Engineer: What is the target?

Analyst: A DUF4136 domain-containing protein from Nitrosomonas, possibly just one domain of it. The site spans strands carrying K32, F50, R94 and I102 and neighboring loops.

Engineer: The target sequence is: MTIRKLTLVFVYTALLGMMAGCASFDRVAVTKFEPTRTDANAQFFKFTAFADAAYPLTSEEAERIRIDWLETWLRDNNYDAKRYEVISRVPVLRKKGVFGDIYDIFYEVRVAK

The starting nanobody is: QVQLQESGGGLVQAGGSLRLSCAVSGSSFRILIMDWYRQAPGKQRELVASLNSVGSTYYADSVKGRFTITRDNAKNTVYLQMNSLKPEDTAVYYCHADVWDRSSRSGYYYYWGQGTQVTVSS

Predicted starting complex, target first:
Amino acid sequence: MTIRKLTLVFVYTALLGMMAGCASFDRVAVTKFEPTRTDANAQFFKFTAFADAAYPLTSEEAERIRIDWLETWLRDNNYDAKRYEVISRVPVLRKKGVFGDIYDIFYEVRVAK
Amino acid sequence: QVQLQESGGGLVQAGGSLRLSCAVSGSSFRILIMDWYRQAPGKQRELVASLNSVGSTYYADSVKGRFTITRDNAKNTVYLQMNSLKPEDTAVYYCHADVWDRSSRSGYYYYWGQGTQVTVSS
């Protein structure tokens, strides 16, 4: 299922590439983006994000931010952010808290070749 | 790697005050929740105060109104201001953090400090 598609912004990527390499400092600190497998038609990735009181699991705005992070990873690694698909999204409870729970959120992402 | 280092413990008279500090060091992490726990001899470790990433706080009933948890994001340091101390506050105080740690396998991880002794004499 494709959640969002955005046109790659080359000027933004090039400027950040000179200062921060392939990722923004905020995104690098709060997510992971790791290749997993490849087949004849696609490259697959594991994208790992989180939910907490600042980025709640069920908040539409928090999910929009998490997806913006994923799309930035794709662009910074020279993938077409218009041709990706989130195959699965699995939240895993890590801590029940007094003021909100902490989750890891694991996304499997497919990018057509 | 994330490391937590407590300081500020010591001996104090009943009615006195102490401020505990927990300095958090490391790279590529975000603090999600900071906690102070304490453990008195012969007792189980108990949660004393908690502070989440949006500034919400929790206090155990036994310390409400006397203890205050705060954070200095510029220094990555969390404080426990302890006022109107009582002999029953005598314990080893531990800081604990739930973090997003990019170096961990899954992202989420947790860390304990080594503890600092607080002794309140009557």

Analyst: Numbering runs sequentially along each chain, with no antibody scheme. All structures and outcomes here are computed, with no measurements behind them.

Engineer: Assume R105->E in CDR3. Is binding predicted to drop?

Analyst: No, it is predicted to stay level. Either residue hydrogen-bonds to target K32 through its backbone, which may explain why reversing the charge matters little. R105 stays.

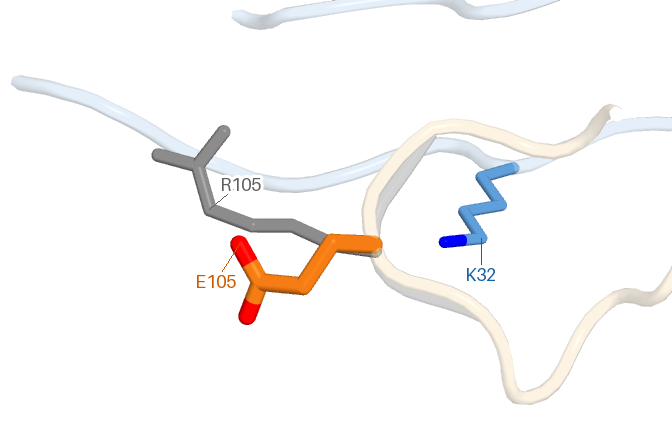
R105->E beside target K32, with the old side chain gray, the new orange and target residues blue. The close-ups each come from a single predicted structure, whose polar contacts are dashed; the text follows the consensus of the predictions, so the two can differ.

Engineer: With S53->F in CDR2, would the modelled grip be firmer?

Analyst: No, less firm. The ring lies against target A54 and Y55 but gives up serine's hydrogen bond to D52, and nearby packing is lost. The bulk probably fits poorly, and S53 stays.

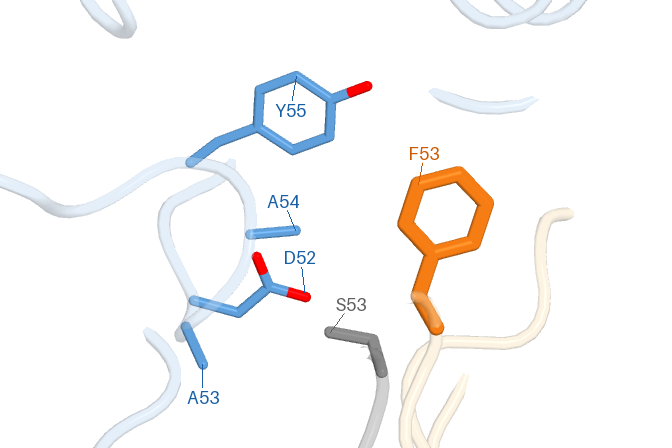
S53->F with target D52, A53, A54 and Y55.

Engineer: Is L32->H in CDR1 predicted to bind better?

Analyst: No, comparably. Histidine keeps leucine's packing on target F50, D52 and I102 and adds a hydrogen bond to D52, without net benefit. The swap is dropped.

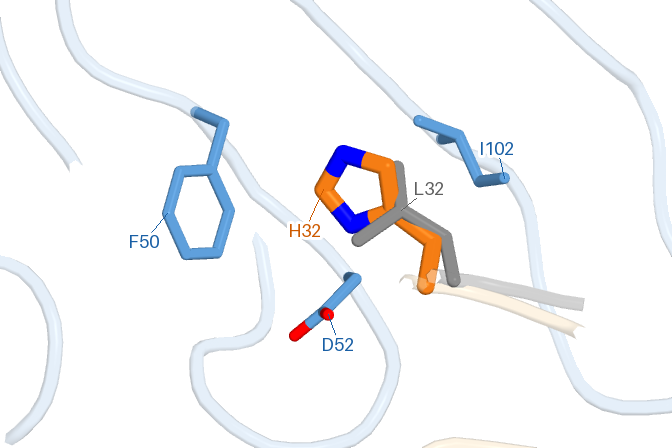
L32->H with target F50, D52 and I102.

Engineer: If I33->T goes into CDR1, is the modelled complex more or less stable?

Analyst: About equally stable. The smaller side chain trades target I102 for F99, apparently an even exchange. I33 stays.

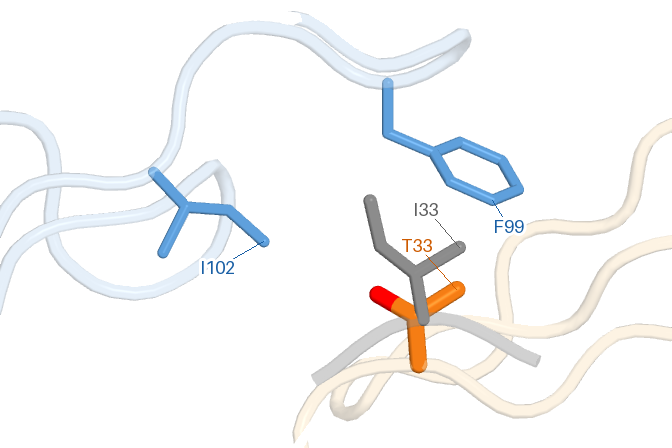
I33->T with target F99 and I102.

Engineer: How would you tag Y108->I in CDR3: better, worse or tie?

Analyst: A predicted tie. Isoleucine leaves target K95 and reaches F50 and Y103, while still touching R94 and I102 and keeping the backbone bond to D104. The ring seems dispensable, but Y108 stays.

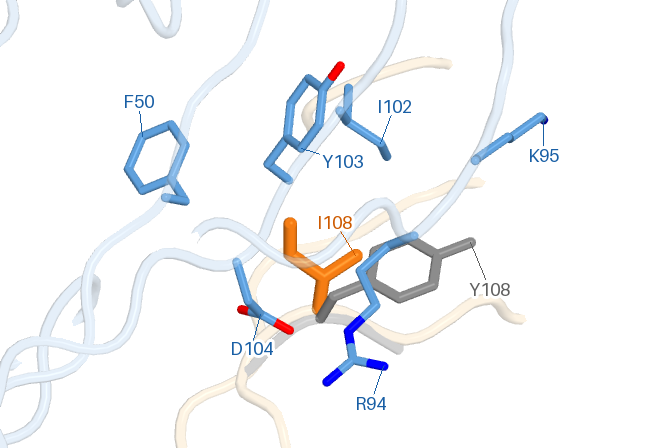
Y108->I with target F50, R94, K95, I102, Y103 and D104.

Engineer: Can S50->A in CDR2 out-bind the best design so far?

Analyst: Yes, it is predicted to, and it carries forward. Both residues touch target F99, and removing a hydroxyl plausibly suits that greasy ring. Binder L47 also reaches V98, although S53 loses its bond to D52.

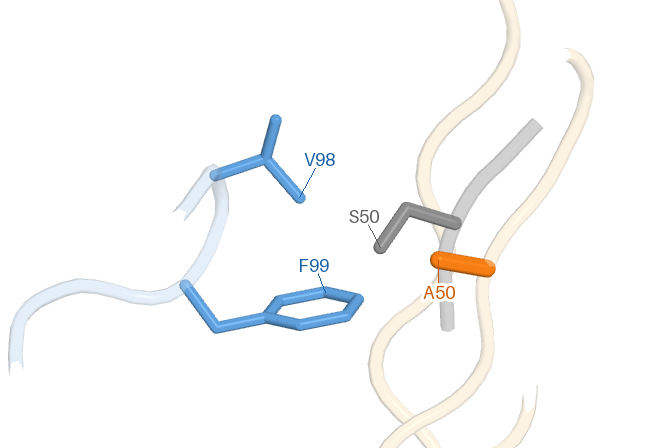
S50->A with target V98 and F99.

Engineer: Assume L32->F + V54->L + W100->F, one in each CDR. Is binding predicted to drop?

Analyst: No, it is predicted to rise, and all three are kept. Binder F32 adds target D52 to its F50 and I102 contacts, and L54 covers A53 as well as A54. F100, though smaller than tryptophan, adds K32 and A49 to V30, T31, T48 and F50. Closer packing may explain the gain, but no single swap can be credited.

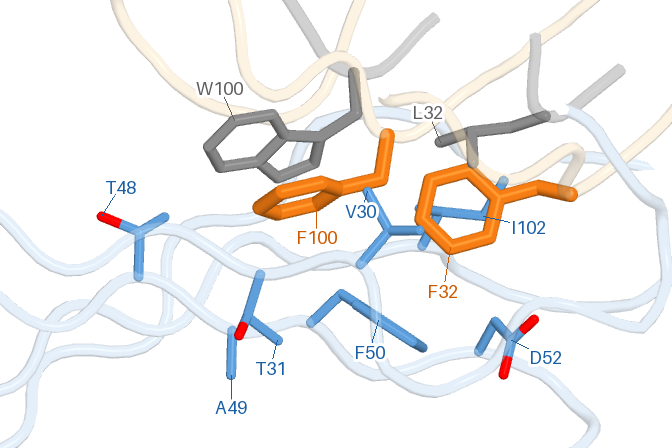
W100->F and L32->F with target V30, T31, T48, A49, F50, D52 and I102.

Engineer: Would S104->G in CDR3 give a firmer predicted hold?

Analyst: No, a far weaker one. The backbone bond to target K32 disappears, the pose shifts, and binder F32 and I33 leave I102. Glycine may make the loop too flexible, so S104 stays.

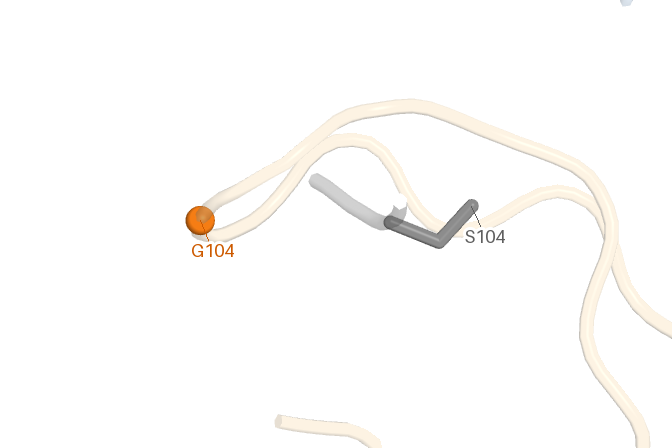
S104->G, with the old binder laid onto the new pose and no target residue near enough to draw.

Engineer: Is F29->I in CDR1 predicted to be an improvement?

Analyst: No, it is predicted to be far worse and is dropped. Phenylalanine touches target A23, isoleucine makes no steady contact, and binder F100 loses A49. Those small losses hardly explain it; the ring may support CDR1's shape.

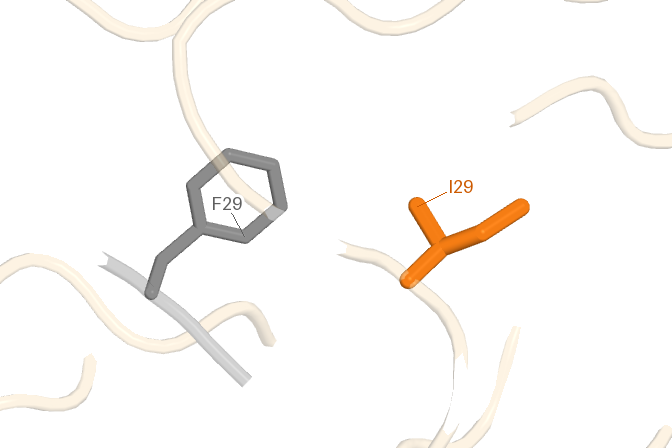
F29->I, with the old binder laid onto the new pose and no target residue near enough to draw.

Engineer: With Y58->D + R102->K, is the modelled complex more or less stable?

Analyst: Far less stable, with no reliable placement, so neither is kept. In CDR2, Y58 covers target V98 and F99, an unlikely home for a charge. In CDR3, R102 rests on V30 and K32 and bonds to the T31 backbone. Either swap could be responsible.

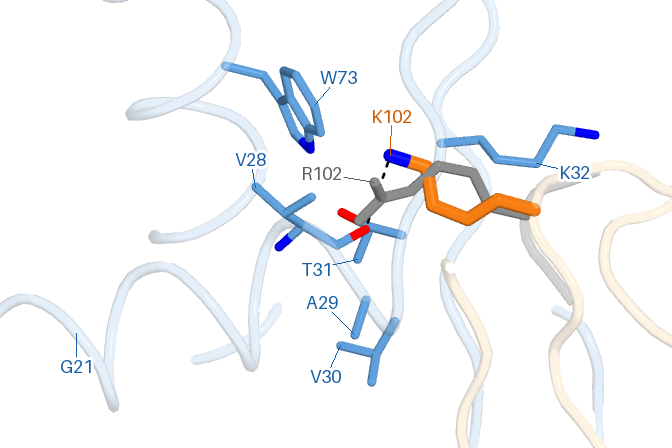
R102->K with target G21, V28, A29, V30, T31, K32 and W73.

Engineer: Better, worse or tie for S106->R in CDR3?

Analyst: A predicted tie. Serine only grazes the target, whereas arginine packs against R94. Repulsion between the positive charges may cancel that gain, and S106 stays.

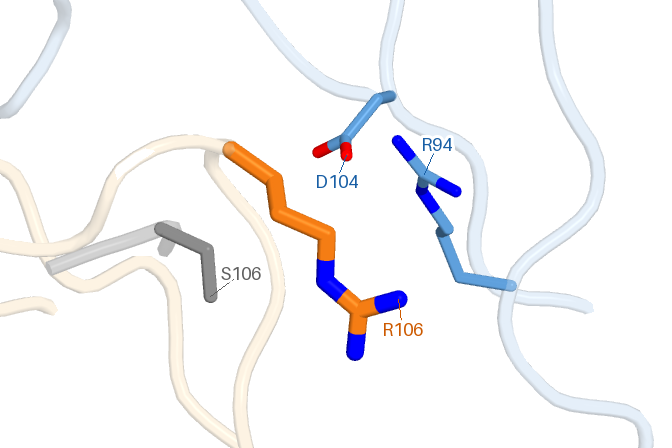
S106->R with target R94 and D104.

Engineer: Can S104->G + R105->L + Y108->W in CDR3 beat the best design so far?

Analyst: No, it is predicted to fall far short and is dropped. The original residues make backbone bonds to target K32 and D104, while this design has no dependable pose. S104->G is damaging alone, so the other swaps cannot be judged.

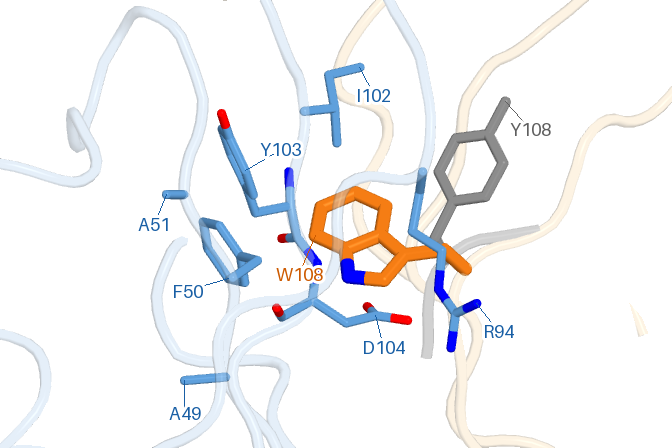
Y108->W laid onto the earlier pose, with target A49, F50, A51, R94, I102, Y103 and D104.

Engineer: Assume M34->V + S106->E. Is binding predicted to drop?

Analyst: No, it is predicted to rise, and both carry forward. In CDR1, valine gives up methionine's contact with target F25. E106 forms a salt bridge with R94, packs on F106 and makes a backbone bond to K32, despite sitting near the negative D104. The charge pairing is a plausible reason, though neither swap is tested alone.

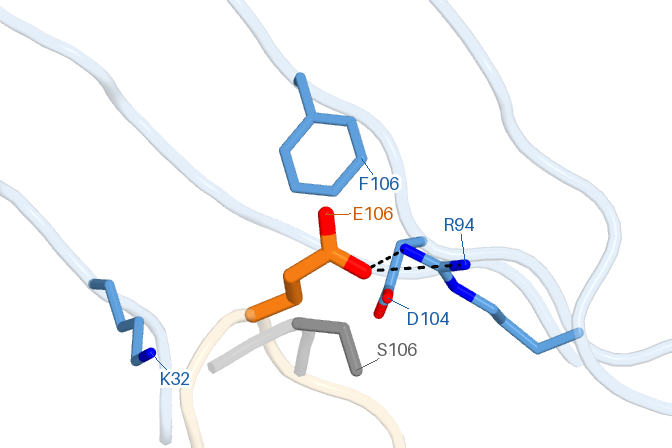
S106->E with target K32, R94, D104 and F106, the old binder laid onto the new pose.

Engineer: Would I31->W in CDR1 + G55->D + S56->D in CDR2 hold more firmly?

Analyst: No, far less firmly in the prediction, so none is kept. Position 31 still touches target F25, 55 still has no steady contact, and 56 now puts a charge against F99. The pose shifts, and binder R30 loses F50 and its salt bridge to D52. Bulk or charge could be the cause.

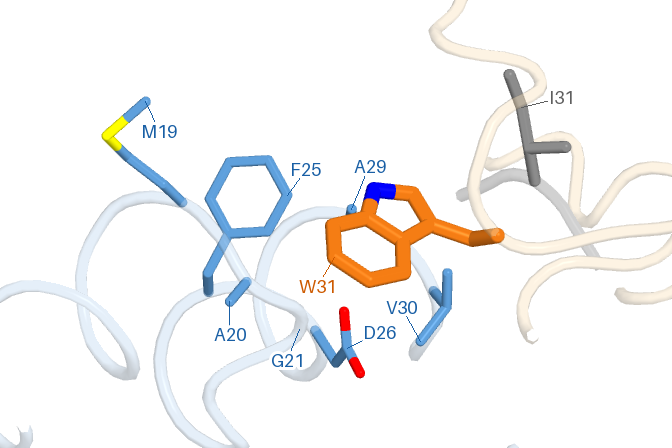
I31->W with target M19, A20, G21, F25, D26, A29 and V30.

Engineer: Is S104->G + E106->S in CDR3 predicted to bind better?

Analyst: No, far worse, and the binder finds no convincing position. The swaps alter two residues whose backbones bond to target K32 and remove the acid facing R94. With glycine present, the glutamate's own worth remains unknown. Both are dropped.

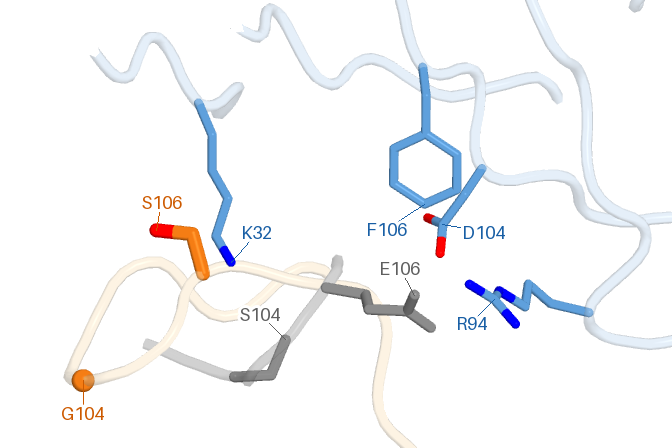
E106->S and S104->G laid onto the earlier pose, with target K32, R94, D104 and F106.

Engineer: If F29->E + R30->H in CDR1 + F100->Y in CDR3 go in, what happens to predicted stability?

Analyst: It falls sharply and the pose moves, so none is kept. Position 29 only brushes the target either way. H30 loses Y55 and trades the D52 salt bridge for a hydrogen bond. Y100 bonds to the backbone of target K32 and T48 but packs less widely. The cause cannot be separated, though replacing F29 is also costly alone.

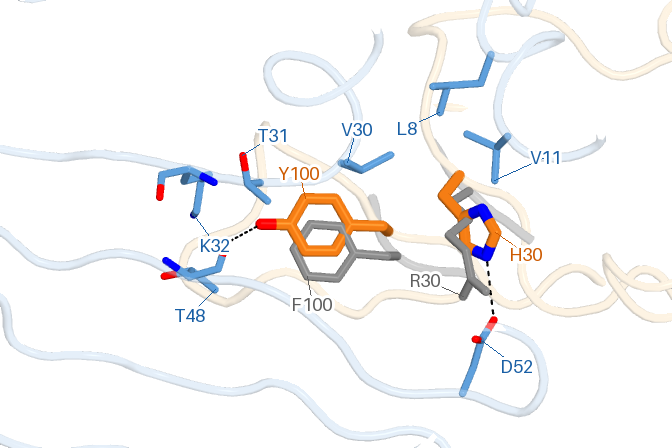
F100->Y and R30->H with target L8, V11, V30, T31, K32, T48 and D52.

Engineer: Better, worse or tie for L51->M + Y58->S in CDR2 + D98->S in CDR3?

Analyst: Predicted far worse, with no trustworthy pose, so all are dropped. L51 merely skims target F99, but Y58 covers V98 and F99, and D98 pairs with K95. Losing the ring, the salt bridge or both could explain it.

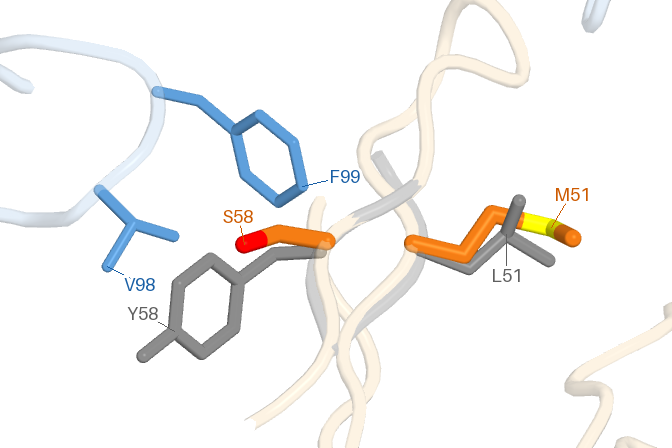
Y58->S and L51->M laid onto the earlier pose, with target V98 and F99.

Engineer: Which design is best overall?

Analyst: The one carrying L32->F + M34->V + S50->A + V54->L + W100->F + S106->E. It is predicted to bind far better than the start, with a confidently modelled interface.

Its sequence is: QVQLQESGGGLVQAGGSLRLSCAVSGSSFRIFIVDWYRQAPGKQRELVAALNSLGSTYYADSVKGRFTITRDNAKNTVYLQMNSLKPEDTAVYYCHADVFDRSSREGYYYYWGQGTQVTVSS

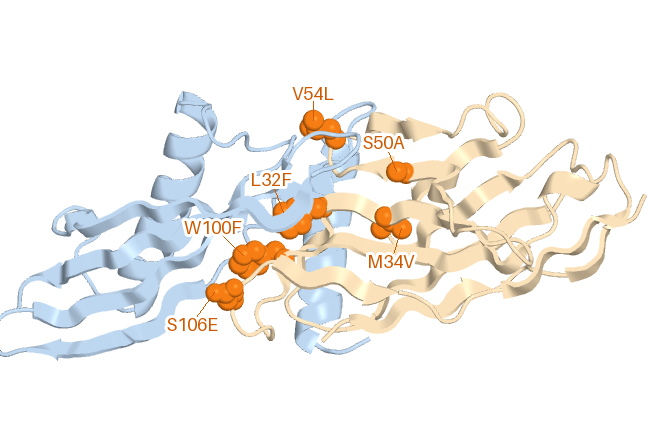
The final complex, target pale blue and binder pale orange, with changed side chains as orange spheres.

Engineer: What does this target want from a binder?

Analyst: The predictions favor nonpolar packing bordered by matched charges. Binder F32 and F100 cover target F50, L54 meets A53 and A54, and small A50 and aromatic Y58 sit against F99. Binder R30, D98 and E106 pair with target D52, K95 and R94, respectively. CDR3 adds backbone bonds to target K32 from positions 104 to 106 and to D104 from position 108, while R102 holds the T31 backbone.

Binder positions 33, 105 and 108 tolerate the single swaps tried. The predictions argue against glycine at 104, isoleucine at 29 and phenylalanine at 53. Stripping Y58 or putting acids beside target F99 also looks risky, though that evidence comes only from combined swaps.